On this ray-finned fish protein, a cystatin domain-containing protein, the binder covers a patch where a helix, a neighbouring strand and a short loop meet. The helix and strand offer mostly greasy side chains, while the loop is polar and carries a negative charge. The binder is a nanobody. Everything said here about its structure and binding comes from computed models, not from measurement.

Target: MLLLFSGLCLCSIVSCQRYTSVPGSPYNISTDNKGVLKAVLHGAYSFNNQTNDAFLFKPSAIEKAERQLVKGFKYILEVDLSRTVCLKKRHKEADLANCKFQPDGLLQQTFHCDFEVWTMPWLRFMKTTYFVCSPSD
Starting binder: QVQLQESGGGLVQAGGSLRLSCAASGSVSSADVMGWYRQAPGKQREFVAISQGDLNILAGSVKGRFTISRDNAKNTVYLQMNSLEPEDTAVYYCNVNKNDVRYWGQGTQVTVSA

Numbers simply count along each chain. In the starting model, the binder's CDR2 does most of the covering. Its Ile50 and Leu55 lie against target Leu37 and Leu41 on the helix, while Ile57 and Leu58 run beside target Ser60, Ala61 and Ile62 on the strand. At the loop, the binder's Arg102 (CDR3) and Tyr37 (framework) hold target Asp32. This design is the first incumbent. Each variant below changes two residues of the incumbent of the moment.

## Variant 1: Q52M and I57G

Two CDR2 positions change: Gln52 becomes Met, and Ile57 becomes Gly. Does the greasier Met make up for the bare Gly?

Prediction: no; predicted affinity falls sharply. Gln52 only grazes target Leu37, whereas Ile57 packs against target Ala61 and Ile62. The variant's binding mode is no longer modelled with confidence. Gly has no side chain to cover those strand residues, a likely part of the loss.

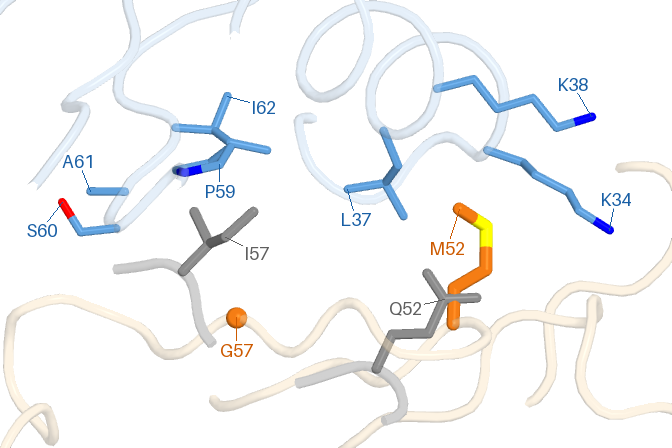
Q52M and I57G, with the old side chains in gray, the new ones in orange and target residues including Leu37, Ala61 and Ile62 in blue. Dashes in these pictures mark polar contacts in a single prediction; the text counts only contacts that most of the models share.

## Variant 2: L55I and L58Y

Still in CDR2, Leu55 becomes Ile and Leu58 becomes Tyr. Can a branched side chain and an aromatic one serve here?

Prediction: the variant ranks far lower. In the incumbent, Leu55 packs on target Leu41 and Lys58, and Leu58 pairs backbone to backbone with target Ser60 and Ile62. Neither contact survives in a trustworthy model. The contacts don't show which mutation is to blame.

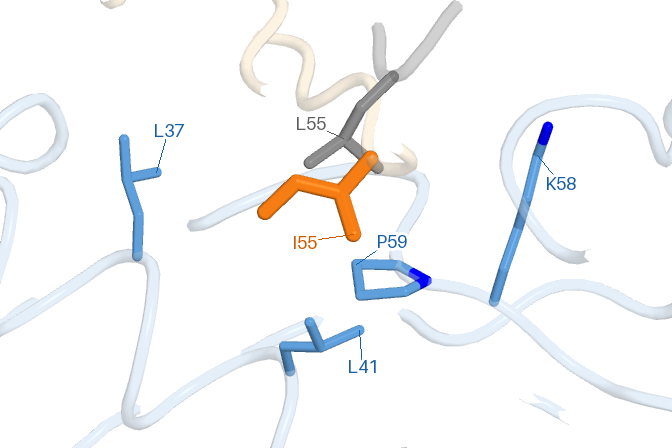
L55I beside target Leu37, Leu41, Lys58 and Pro59.

## Variant 3: I57Y and L58F

Neighbouring CDR2 residues Ile57 and Leu58 become Tyr and Phe. Would two aromatic rings grip the strand better?

Prediction: the modelled interface deteriorates badly, with no reliable placement of the binder. Ile57's packing on target Ala61 and Ile62 can no longer be counted on, nor can the backbone pairing at 58. Tyr is much larger than Ile, so lack of room at 57 is one possible reason.

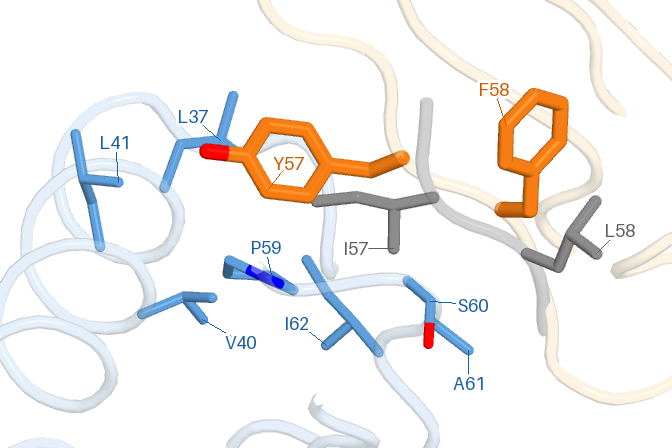
I57Y and L58F near target Leu37, Leu41, Ser60, Ala61 and Ile62.

## Variant 4: I57W and N95Y

Ile57 becomes Trp, the bulkiest side chain of all, and Asn95 in CDR3 becomes Tyr. What happens to the ranking?

Prediction: it drops a long way. Ile57 again gives up its hold on target Ala61 and Ile62, and Asn95 had only a slight touch on target Asp32 to lose. The model finds no dependable pose. Excess size at 57 would fit this result too, though N95Y may share the blame.

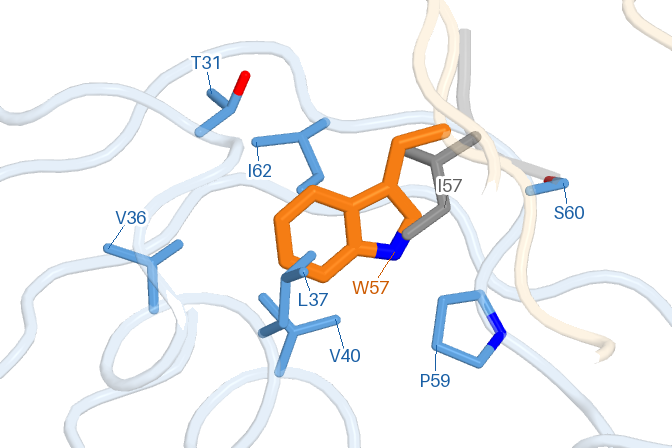
I57W laid onto the earlier design's pose, with target Leu37, Pro59, Ser60 and Ile62 among the residues drawn.

## Variant 5: I57L and R102K

Ile57 becomes Leu, and Arg102 in CDR3 becomes Lys. Both swaps are conservative: do they matter?

Prediction: yes, greatly. Predicted affinity rises by a large margin, and both mutations carry forward. Leu57 now packs along target Pro59, Ser60, Ala61 and Ile62. Lys102 keeps the salt bridge with target Asp32 but loses Arg's hydrogen bond to target Ser30. Elsewhere, binder Val33 and Gln52 now pack on target Leu37, while Lys63 loses its salt bridge with target Glu63. Leu matches Ile in size and greasiness, which probably helps it suit this strand; the share owed to R102K is unknown.

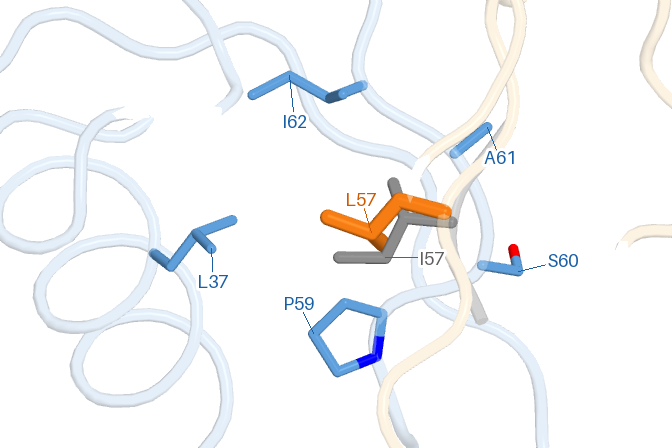
I57L against target Leu37, Pro59, Ser60, Ala61 and Ile62.

## Variant 6: L55F and N95F

Leu55 in CDR2 and Asn95 in CDR3 both become Phe. Does more aromatic surface help the new incumbent?

Prediction: the variant ranks lower. Leu55 packs on target Leu41 and Pro59, but Phe55 keeps only Leu41. Phe95 does pack on target Asp32, yet binder Asn97 loses a hydrogen bond to that same residue and its packing there. A greasy ring is probably a poor trade beside a charged Asp.

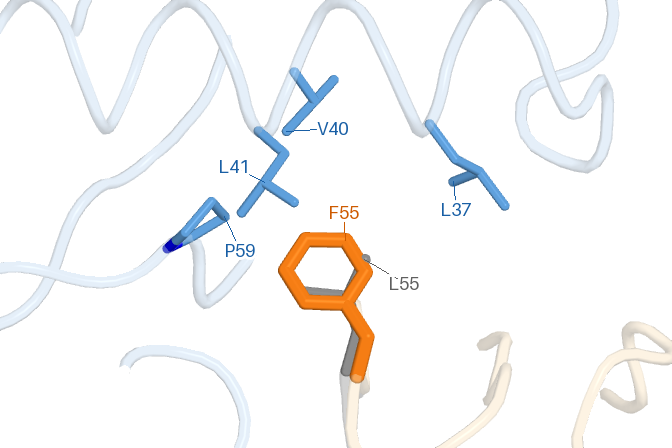
L55F near target Leu37, Val40, Leu41 and Pro59.

## Variant 7: N95D and N97S

Two CDR3 Asn residues change, 95 to Asp and 97 to Ser. How does the loop contact respond?

Prediction: predicted affinity falls steeply. Asn97 hydrogen-bonds to target Asp32, both to its side chain and to its backbone, and packs on it; Asn95 sits lightly alongside. No confident model keeps these contacts. Asp95 brings a negative charge close to a negative target residue, which likely hurts, though N97S may matter as much.

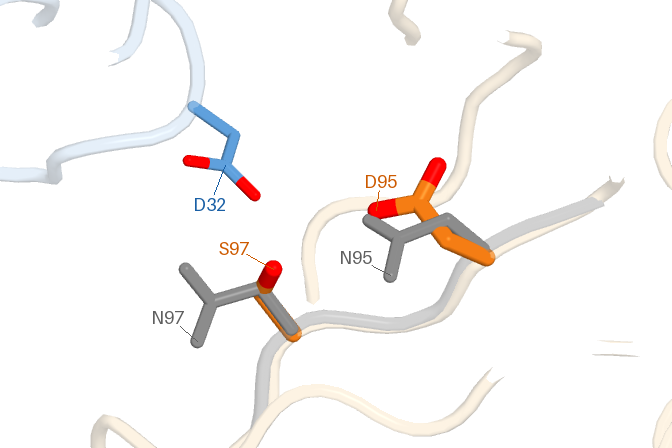
N95D and N97S laid onto the earlier design's pose, beside target Asp32.

## Variant 8: L55F and L58F

Phe now replaces Leu at both 55 and 58 in CDR2. Is the pair better tolerated?

Prediction: the modelled interface collapses, and the incumbent stays. Leu55's packing on target Leu41 and Pro59 is lost from any reliable pose, as is the pairing of residue 58 with target Ser60 and Ile62. The contacts cannot divide the damage between the two rings.

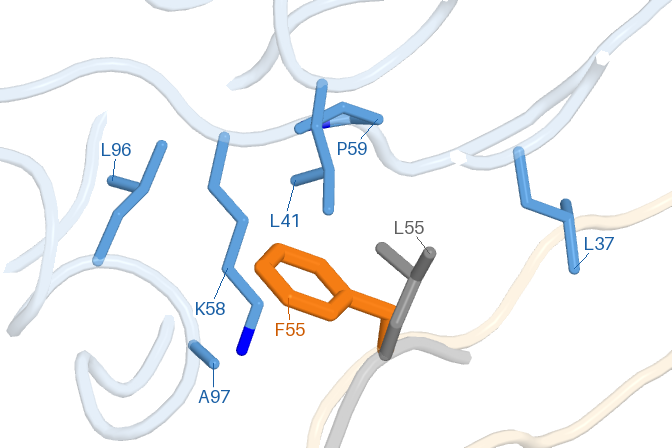
L55F laid onto the earlier design's pose, with target Leu37, Leu41, Lys58 and Pro59 among the residues drawn.

## Variant 9: Q52W and L58Y

Gln52 becomes Trp, and Leu58 becomes Tyr, this time beside an unchanged Leu55. Where does this variant rank?

Prediction: higher than the incumbent, so both mutations are kept. Gln52 packs on target Leu37 alone; Trp52 covers Leu37 and Lys38. Tyr58 keeps both backbone hydrogen bonds, to target Ser60 and Ile62. Ile50 gives up contacts with target Thr31 and Asp32. Trp's broad nonpolar surface plausibly suits the helix, but the two mutations are not separated.

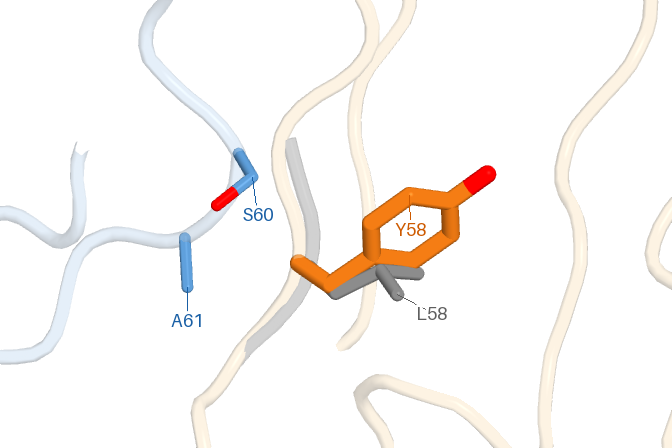
L58Y beside target Ser60 and Ala61.

## Variant 10: V33L and L55A

Val33 in CDR1 grows to Leu, while Leu55 in CDR2 shrinks to Ala. Can one offset the other?

Prediction: not at all; the variant ranks far lower. Val33 packs on target Asp32, Lys34 and Leu37, and Leu55 on target Leu41 and Pro59. Neither set of contacts is modelled with any confidence afterwards. Ala is probably too short to replace Leu's greasy cover, though V33L could also contribute.

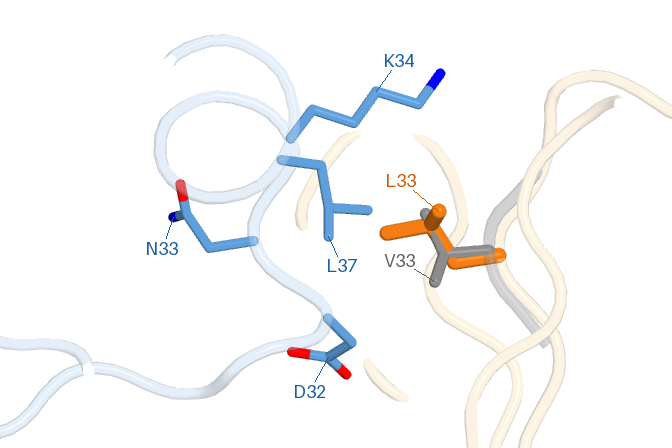
V33L laid onto the earlier design's pose, near target Asp32, Asn33, Lys34 and Leu37.

## Variant 11: G53E and D54G

In the CDR2 turn, Gly53 becomes Glu and Asp54 becomes Gly, so the negative charge moves one place along. Does the shift register?

Prediction: predicted affinity rises, and both mutations join the incumbent. Asp54 packs on target Ala97; Gly54 instead makes a backbone hydrogen bond to target Lys58. Glu53 merely skims Ala97, where Gly53 had no lasting contact. Trp52 loses target Lys38, while Ile50 regains Thr31. These modest exchanges do not clearly explain the gain.

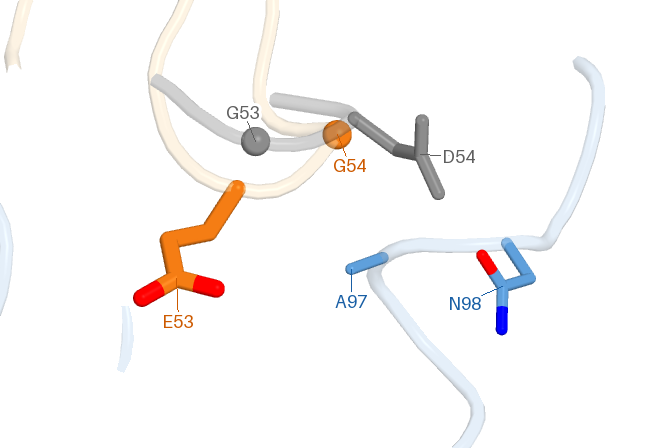
G53E and D54G near target Ala97 and Asn98.

## Variant 12: V33N and Y58E

Val33 becomes Asn and Tyr58 becomes Glu. Do polar side chains work at these two places?

Prediction: the modelled interface deteriorates. Asn33 swaps Val's packing on target Asp32, Lys34 and Leu37 for one hydrogen bond to the backbone of Asp32. Residue 58 keeps its backbone pairing with target Ile62 but loses Ser60. Polar Asn is likely a weak substitute for Val beside greasy Leu37, though Y58E may also cost something.

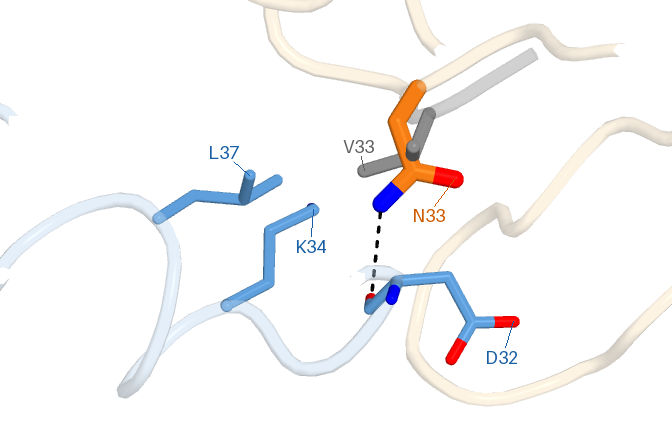
V33N near target Asp32, Lys34 and Leu37.

## Variant 13: I50M and N95S

Ile50 in CDR2 becomes Met, and Asn95 in CDR3 becomes Ser. Which way does the ranking move?

Prediction: hardly at all, so the incumbent stays. Met50 keeps Ile's packing on target Thr31 and Leu37 and adds Asp32. Ser95 drops a faint touch on Asp32, and binder Phe47 loses Thr31. Met and Ile are both nonpolar and similar in bulk, which may explain the small effect.

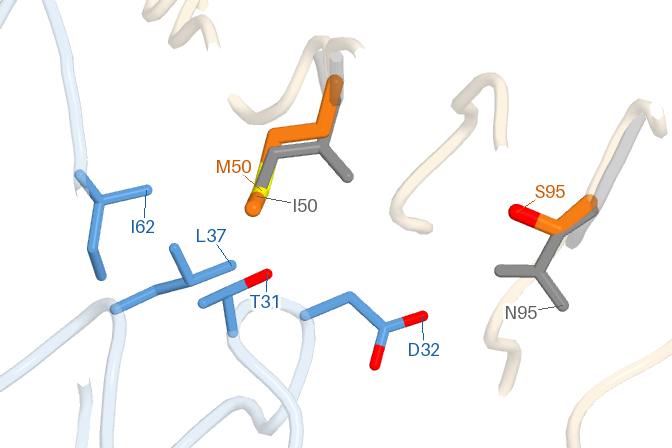
I50M and N95S near target Thr31, Asp32, Leu37 and Ile62.

## Variant 14: G54V and Y58N

Gly54 becomes Val and Tyr58 becomes Asn. Is a side chain welcome at 54, and is the ring needed at 58?

Prediction: the variant ranks level with the incumbent. Val54 packs on target Leu41 and Ala97 but gives up Gly's backbone hydrogen bond to target Lys58. Asn58 retains both backbone hydrogen bonds, to Ser60 and Ile62. Gains and losses appear to balance.

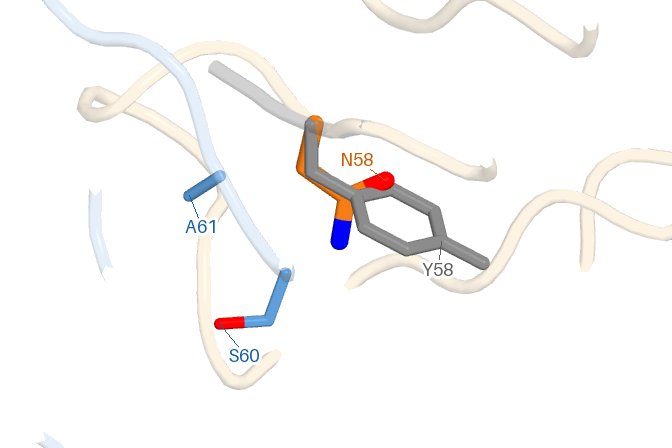
Y58N beside target Ser60 and Ala61.

## Variant 15: V33Y and E53D

Val33 becomes Tyr, and Glu53 shortens to Asp. Does a larger side chain that can also hydrogen-bond improve CDR1?

Prediction: predicted affinity falls heavily. That is surprising, because Tyr33 keeps all of Val's packing and adds a hydrogen bond to the backbone of target Asp32, while Asp53 touches Ala97 as lightly as Glu did. Backbone hydrogen bonds from binder Ala31 to target Lys34 and from Gly54 to target Lys58 disappear. Tyr's extra bulk may disturb its surroundings, but the contacts don't fully account for so large a drop.

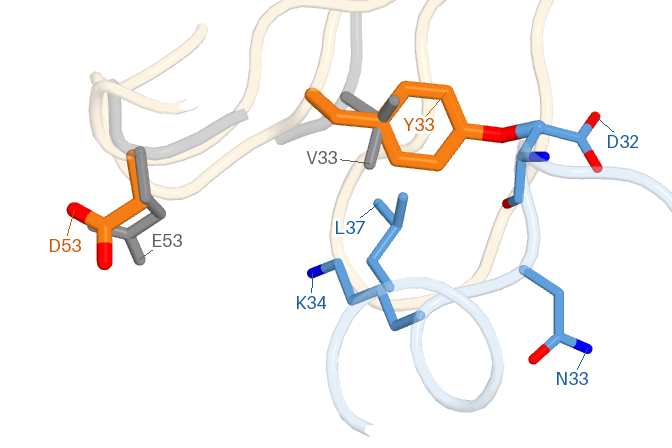
V33Y and E53D, with target Asp32, Asn33, Lys34 and Leu37 drawn.

## Variant 16: G54A and N56P

Gly54 becomes Ala, and Asn56 becomes Pro, both in CDR2. Does this turn tolerate them?

Prediction: apparently so, as predicted affinity stays about the same. Ala54 loses the backbone hydrogen bond to target Lys58 and brushes Ala97 and Asn98. Pro56 lightly meets target Lys58, Pro59 and Phe101, much as Asn56 met Pro59 and Ser60. The changes are small, and the incumbent remains.

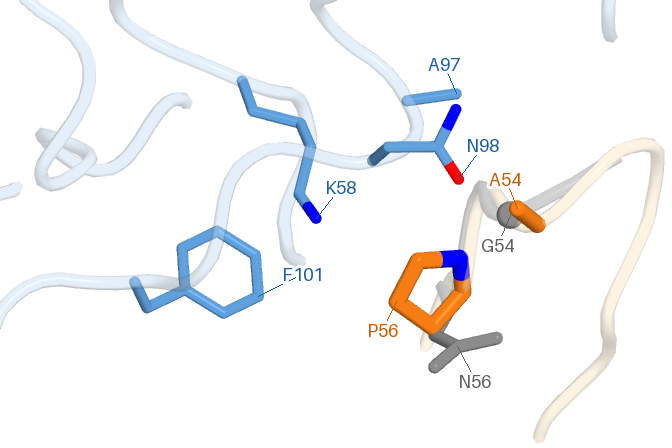
G54A and N56P near target Lys58, Ala97, Asn98 and Phe101.

## The final design

The best design is the incumbent set by variant 11. It carries Q52W, G53E, D54G, I57L, L58Y and R102K, and is predicted to rank far above the start.

Final binder: QVQLQESGGGLVQAGGSLRLSCAASGSVSSADVMGWYRQAPGKQREFVAISWEGLNLYAGSVKGRFTISRDNAKNTVYLQMNSLEPEDTAVYYCNVNKNDVKYWGQGTQVTVSA

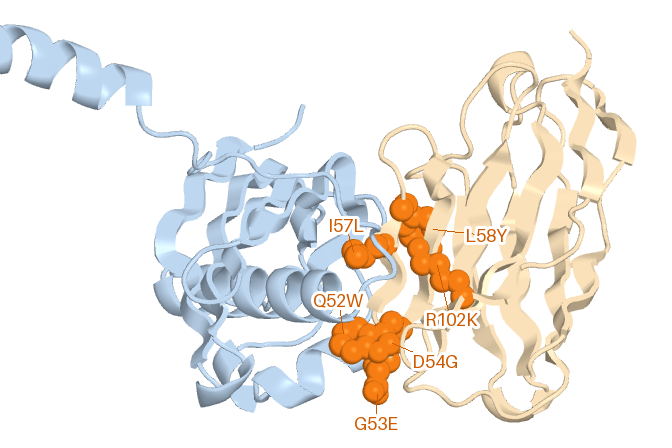
The whole final complex, with the target in pale blue, the binder in pale orange and the side chains that differ from the start as orange spheres.

## What this target wants from a binder

The predictions favor a greasy CDR2 set against the helix and strand. Position 57 wants a mid-sized aliphatic side chain, best as Leu; Gly, Tyr and Trp all appear in variants that fall far. Leu55 looks worth keeping, since Ile, Phe and Ala each accompany a loss. Trp52 suits target Leu37, and position 50 accepts Ile or Met.

Position 58 works mainly through its backbone. Tyr and Asn can both serve, whereas variants with Phe or Glu rank lower. Position 54 takes Gly, Ala or Val about equally well.

Near the loop, the predictions favor Val33, Asn97 and a positive charge at 102 to pair with target Asp32. Avoid adding negative charge beside that Asp, and avoid large aromatics at 57. Because mutations always came in pairs, each of these lessons is a lean, not a proof.